Designing a minibinder against a Crossiella aspartokinase

Let's begin with a tyrosine. It sits on a strand of our target, an aspartokinase from Crossiella, and we will use it as our landmark. That strand runs back into a loop and then a helix with leucines on its surface, and another strand and more loops complete the site. Against this surface we place an 80-residue minibinder that presents a beta sheet.

Here is the target, which may be a single domain of the enzyme: MEQAVLHRIHSSHTHAKITITGQIHLAPLLREIANHQVPVHAITYRPDGWAAIVPRTAGPRLAAALQAARPHLGFTHLTLDSDIAEVAVTGSGLRSDPAIRPIFCEALTRIGVTLDFMSATGNRLAVLCPDHQAAPAIRALREALEIAVAGVLLTDDSSAYATVQADSKSG

And here is the starting binder: MFIVSPDLTPEELEKAKKKFEEFAKEKGKSPEDFVVLANRVEDSIRLYFVYEDDESVLIATYRIKGDEIELLQETEQKKQ

Predicted complex (target, then binder):
Amino acid sequence: MEQAVLHRIHSSHTHAKITITGQIHLAPLLREIANHQVPVHAITYRPDGWAAIVPRTAGPRLAAALQAARPHLGFTHLTLDSDIAEVAVTGSGLRSDPAIRPIFCEALTRIGVTLDFMSATGNRLAVLCPDHQAAPAIRALREALEIAVAGVLLTDDSSAYATVQADSKSG
Amino acid sequence: MFIVSPDLTPEELEKAKKKFEEFAKEKGKSPEDFVVLANRVEDSIRLYFVYEDDESVLIATYRIKGDEIELLQETEQKKQ
């Protein structure tokens, strides 16, 4: 098991969330989205509806198309939220180091960020949150991970600096 | 039904189809009752197997990157 190496903590604003409220079936909804050639980046089902993450530039057109299909789909309410951010930690060994994911999740839930749209790979941990939570999320993650990194996680030979100096600014 | 982004390679599509056939067989469910989404997210393919009946929704999410196929999440949620 390798120790994690952190490269960067940052935010980006390339997504939109479409939320559909009501008793609808996911398969017809996804078929409608696909007919408009919009890739799905994430989906979730909840008892009160569905949410999907799509490219921000596709959001308004897709929302309009789904509203037009409302009689067919049967939903009661649709919202488009483009005021969301993706907050991500990049690095290596992020899955194989068992300490990293719990620290990520705990830091975010402590400040009230939900994990409904969390993704995790060996080189990236990311979550979606409202725009106004992006800076607090980056600060919380930097604090939690800087402690873990300072204790045990990096060596000079394979070193990559944590991006904590690059705060909430992201490129 | 397979919903596939246009930038999948033939090899990626074949891996997705093979993985789906295995998954449906393991769950004992007819392939016709699924919606399958496959689209590129950065350097990998995000693959969703979605099964829905009157009682529940099953969603399995995989990542395809090169020769690796990795289960990211599997959930089953009751409809109420």

Nothing here comes from a binding experiment; every structure and every effect is a prediction. Our landmark is target Y45, and all substitutions are in the binder. Each step modifies the current lead, the best design so far, and its changes carry forward only when I say so.

Step 1. We start with I3F, on the binder's first strand, where isoleucine rests against L30 and R31 of the target helix. In silico, I3F should raise affinity for the target, and we keep it. The ring trades L30 for A34 while staying on R31, and binder V50 picks up L30. Its longer reach may help cover the helix.

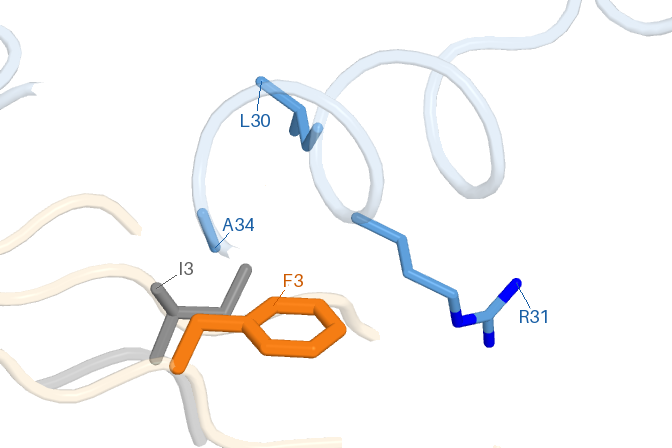
I3F beside target L30, R31 and A34, with the old side chain gray, the new one orange and target residues blue, as in all close-ups. In every panel, a dashed line is a polar contact in that particular model; only those that persist from model to model count as bonds in the text.

Step 2. Next is N39D, on the second strand. The asparagine lies against target P39 and hydrogen bonds to the backbone of target V40. For this variant, predicted affinity relative to the current lead falls sharply. Aspartate keeps those contacts, so they don't explain the drop. Perhaps a negative charge is costly to bury against this loop.

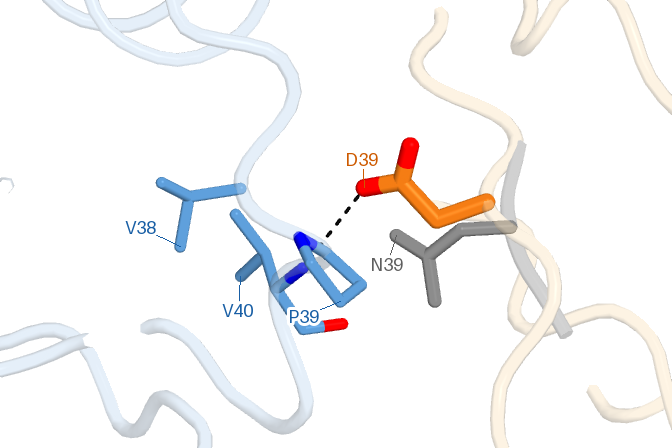
N39D with target V38, P39 and V40.

Step 3. Now we combine M1F, R46E, R63Y and K79I. M1 grazes target R31, R46 hydrogen bonds to the backbone of target H41, R63 leans on target T121, and K79 brushes target Y45. In simulations of the complex, the variant is predicted to bind far less favorably than the current lead. F1 settles on target R31 and Y63 reaches target R95, but E46 gives up the H41 bond for contact with target S119. That lost bond is a suspect, though we can't separate the changes.

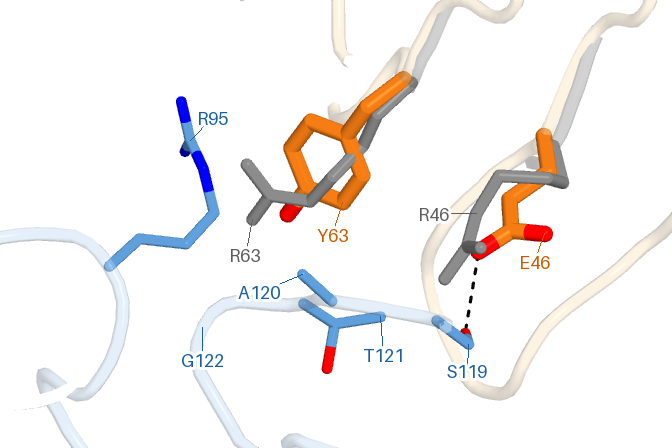
R63Y and R46E near target R95 and S119 to G122, with the old binder laid onto the new pose.

Step 4. I59L changes a fourth-strand residue in light contact with target I43, T44 and Y45. By calculation, it should lower affinity greatly. No reliable pose emerges, so we have no new contacts to read. Isoleucine branches next to the backbone and suits strands better than leucine does, which may matter here.

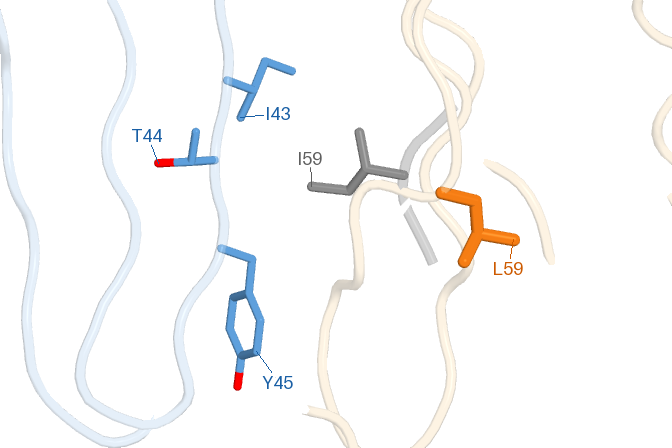
I59L near target I43, T44 and Y45, with the variant laid onto the earlier design's pose.

Step 5. Consider N39V, Y48F, V57A and R63H. N39 and Y48 both hydrogen bond to target backbone around V40, and Y48 also covers target V40, A42 and I43. V57 touches target L26 and Y45, and R63 touches T121. Modelled affinity drops steeply. V39 and F48 still pack, but their side chains cannot hydrogen bond; A57 loses L26, and H63 has no steady partner. Leaving the target's backbone unpaired plausibly contributes.

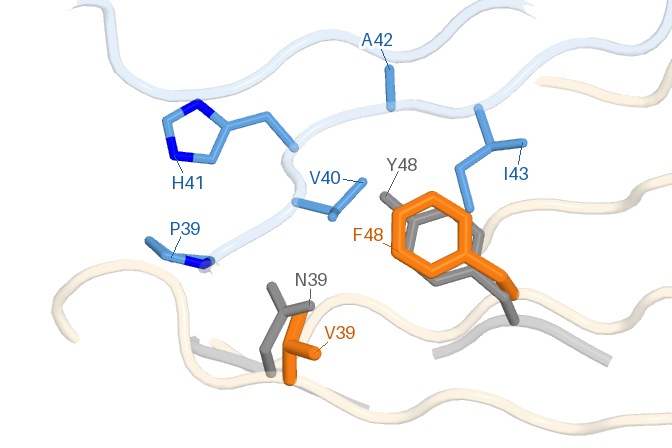
Y48F and N39V along target P39 to I43.

Step 6. L72V shortens a fifth-strand residue that skims target A120 and T121. In simulation, the variant is expected to bind about as favorably as the current lead. Valine sits against target S119, and binder E70 and Q73 gain hydrogen bonds to target backbone. More contacts, we see, need not improve a design.

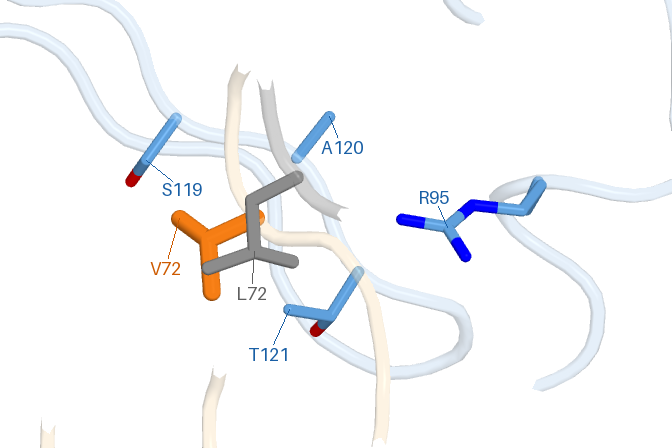
L72V with target R95, S119, A120 and T121.

Step 7. E42L alters a binder loop residue with no lasting target contact. In silico, it should weaken binding substantially. The complex cannot be placed with confidence, and contacts offer no explanation. The loop may need a polar residue for its own shape.

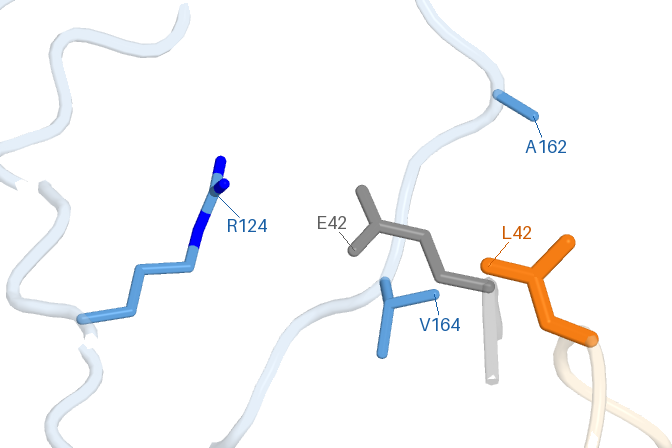
E42L with target R124, A162 and V164.

Step 8. We turn to L71R, on the fifth strand, where the leucine's backbone hydrogen bonds to target R95. Predicted affinity falls a long way, and no dependable pose is found. Arginine has the same backbone, so we might suspect repulsion from R95 or disturbed packing within the binder.

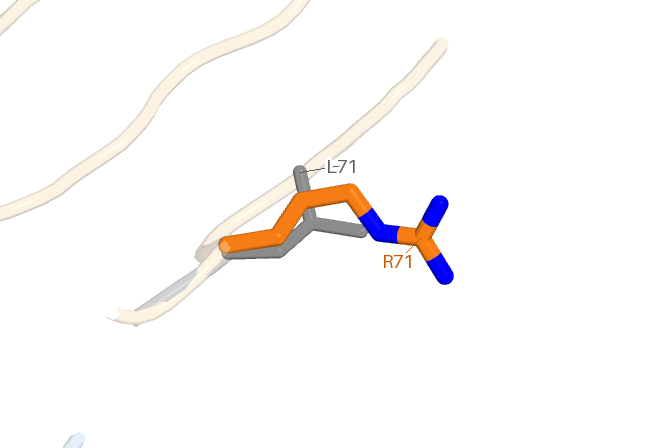
L71R laid onto the earlier design's pose, with no target residue close enough to draw.

Step 9. Take N39Y, E52D, L72M and K78R together. N39 bonds to target V40, while E52 lies on target H25 and L26 and bonds to the L26 backbone. L72 skims target A120 and T121, and K78 skims P47. The variant is computed to bind much less favorably than the current lead. Y39 reaches target A34 and Q37 and bonds to the V38 backbone instead; the other new residues make faint contact at most. Tyrosine may be too long to serve V40, but it is not tested alone.

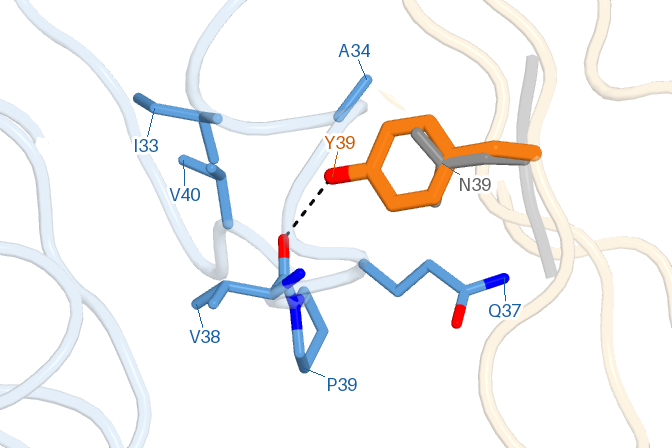
N39Y beside target I33, A34 and Q37 to V40, with the old binder laid onto the new pose.

Step 10. R46I replaces the third-strand arginine that bonds to the backbone of target H41. Computationally, it should reduce affinity markedly. Isoleucine finds no steady partner, and binder V41 comes off H41 too. With this single change, we have better grounds to infer that a long hydrogen-bond donor belongs here.

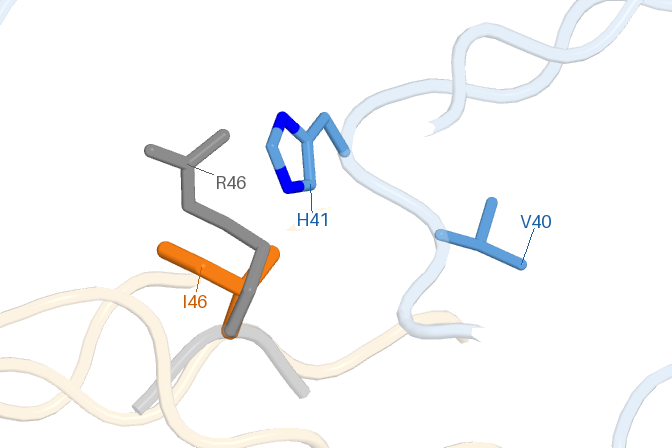
R46I with target V40 and H41.

Step 11. Here are N39T, E52D, L71F and L72I. The old residues meet target P39 and V40, H25 and L26, R95, and A120 and T121, respectively. Predicted affinity stays roughly level with the current lead. T39 preserves the bond to the V40 backbone, while the other new residues lose steady contact. A small hydroxyl seems able to stand in for the amide, although gains and losses could be cancelling.

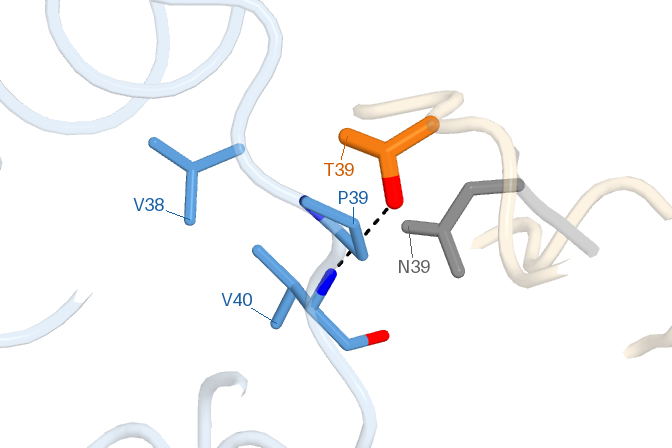
N39T with target V38, P39 and V40.

Step 12. Now Y48H, on the third strand. Tyrosine covers target V40, A42 and I43 and bonds to the backbone from V40 to A42. In simulations, the variant is predicted to bind more favorably, and it becomes the current lead. Histidine keeps the packing, but of those bonds only the one to V40. Binder I59 settles onto target I43, and L72 onto target S119. A smaller polar ring may let the sheet sit closer.

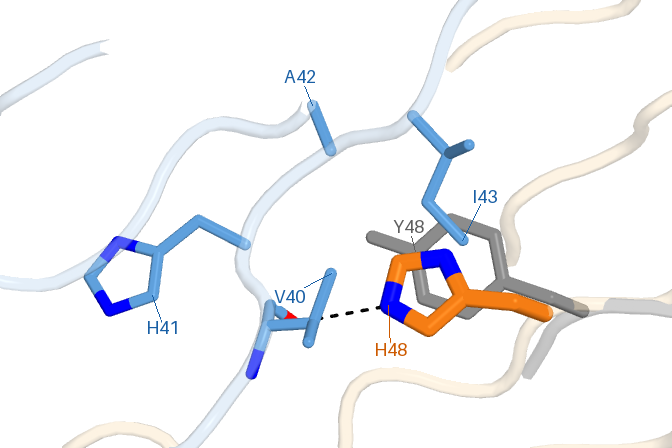
Y48H with target V40, H41, A42 and I43.

Step 13. H48L replaces that histidine, with its V40 bond and its packing on target V40, A42 and I43. In silico, this should lower affinity. Leucine still touches V40 and I43, but it loses A42 and the hydrogen bond, and binder N39 lets go of the V40 backbone as well. Hydrophobic contact alone appears insufficient here.

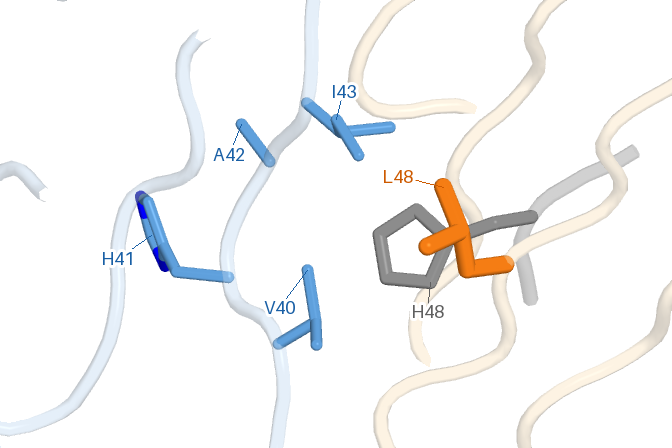
H48L with target V40, H41, A42 and I43.

Step 14. We combine P6G, N39T, Q73S and Q77F. P6 brushes target Q37, N39 bonds to target V40, Q73 bonds to the backbone of target D116 and M118, and Q77 rests on Y45. Computed affinity rises, and we carry all four forward. The pose shifts, and G6 bonds through its backbone to Q37, something proline's nitrogen cannot do. T39 holds V40, S73 only grazes M118, and F77 puts a ring against Y45. Any of these could contribute; none is isolated.

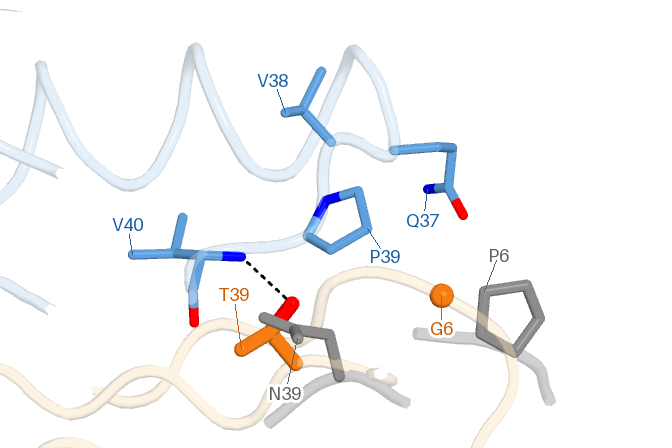
N39T and P6G with target Q37, V38, P39 and V40.

Step 15. Next come L37N, V57T, L71V and F77Y. L37 covers target L30 and V40, V57 covers target Y45 and W50, L71 bonds through its backbone to target R95, and F77 lies on Y45. The modelled variant binds far less favorably. V71 keeps its bond and Y77 adds one to target T44, but N37 scarcely reaches its partners and T57 loses W50. Polar groups on these hydrophobic patches are a likely cost.

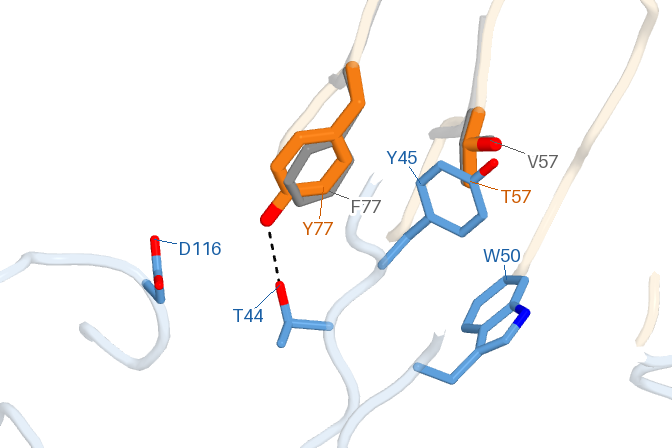
F77Y and V57T with target T44, Y45, W50 and D116.

Step 16. Consider M1L, E52R, E70R and L72Q. M1 sits on target A27, and E52 brushes target W50. E70 forms a salt bridge with target R95 and touches T121, while L72 pairs backbone to backbone with target A120. By calculation, the set should lower affinity. All the new residues make only glancing contact. R70 puts like charges near each other, but the lost A120 pairing could matter as well.

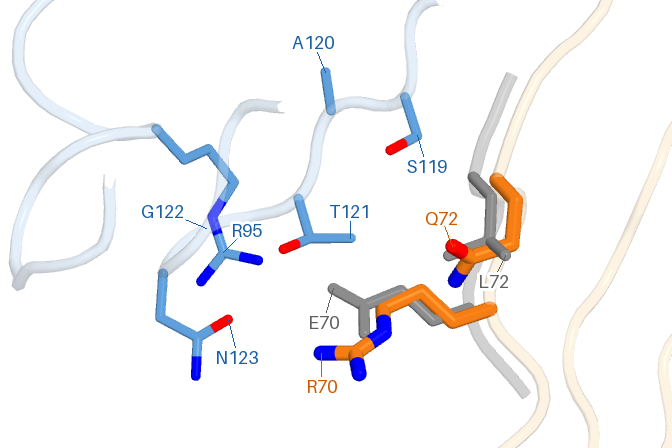
L72Q and E70R with target R95 and S119 to N123.

Step 17. E70V changes only the glutamate that bridges to target R95 and leans on T121. Predicted affinity stays about level. Valine keeps T121 and gives up the salt bridge, which therefore seems to contribute little, as is common for ion pairs near solvent.

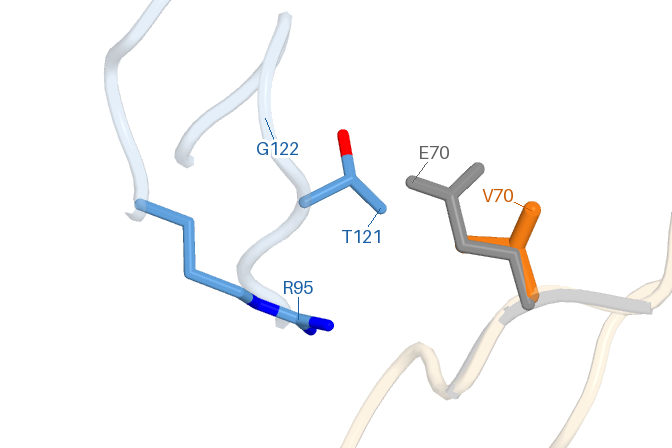
E70V with target R95, T121 and G122.

Step 18. F3I restores isoleucine where the ring now covers target A27, L30 and R31. In simulation, it is expected to bind about as favorably as the current lead, so F3 stays. Isoleucine reaches the same residues. The ring's earlier advantage apparently depends on context, and the pose has since shifted.

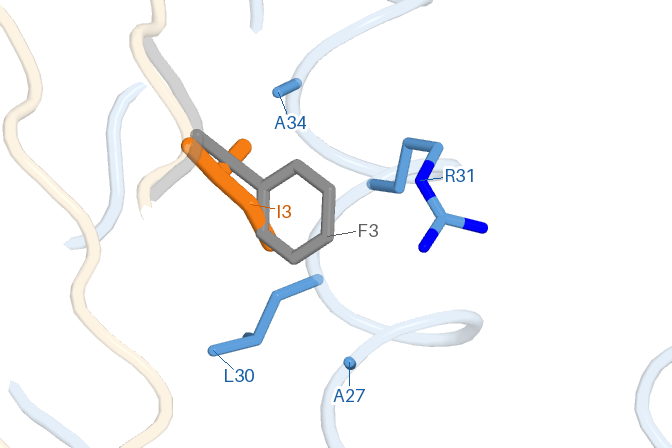
F3I with target A27, L30, R31 and A34.

Our best design, then, comes from step 14 and carries I3F, P6G, N39T, Y48H, Q73S and Q77F. It is predicted to bind far better than the start, with a confidently modelled interface.

Its sequence is: MFFVSGDLTPEELEKAKKKFEEFAKEKGKSPEDFVVLATRVEDSIRLHFVYEDDESVLIATYRIKGDEIELLSETEFKKQ

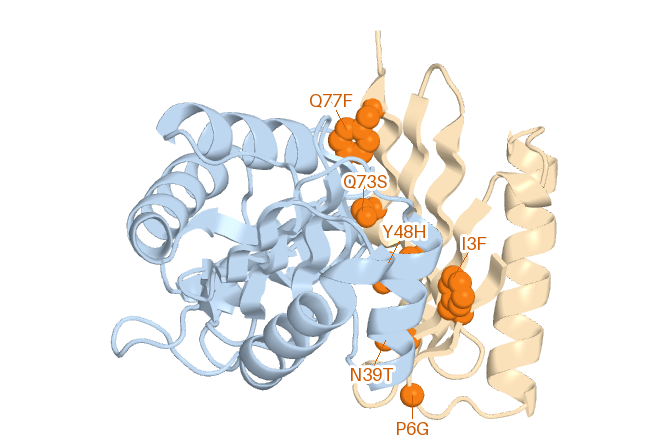
The final complex, with the target pale blue, the binder pale orange and side chains that differ from the start as orange spheres.

So what does this target want? Above all, the predictions favor partners for the backbone of target V40 and H41: a small neutral polar residue at binder position 39, histidine at 48 and arginine at 46. On either side they favor hydrophobic cover. Binder positions 3, 35 and 37 face the target helix, with either phenylalanine or isoleucine serving at 3 in the final design. V50, V57, I59 and F77 cover target L26, I43, Y45 and W50. Backbone bonds from binder positions 6, 71 and 72 complete the interface, while the salt bridge at 70 looks optional.

The predictions argue against aspartate at binder position 39, purely hydrophobic side chains at 46 or 48, leucine at 42 or 59, and arginine at 71. More tentatively, because those changes come in a group, they favor keeping polar residues out of 37 and 57.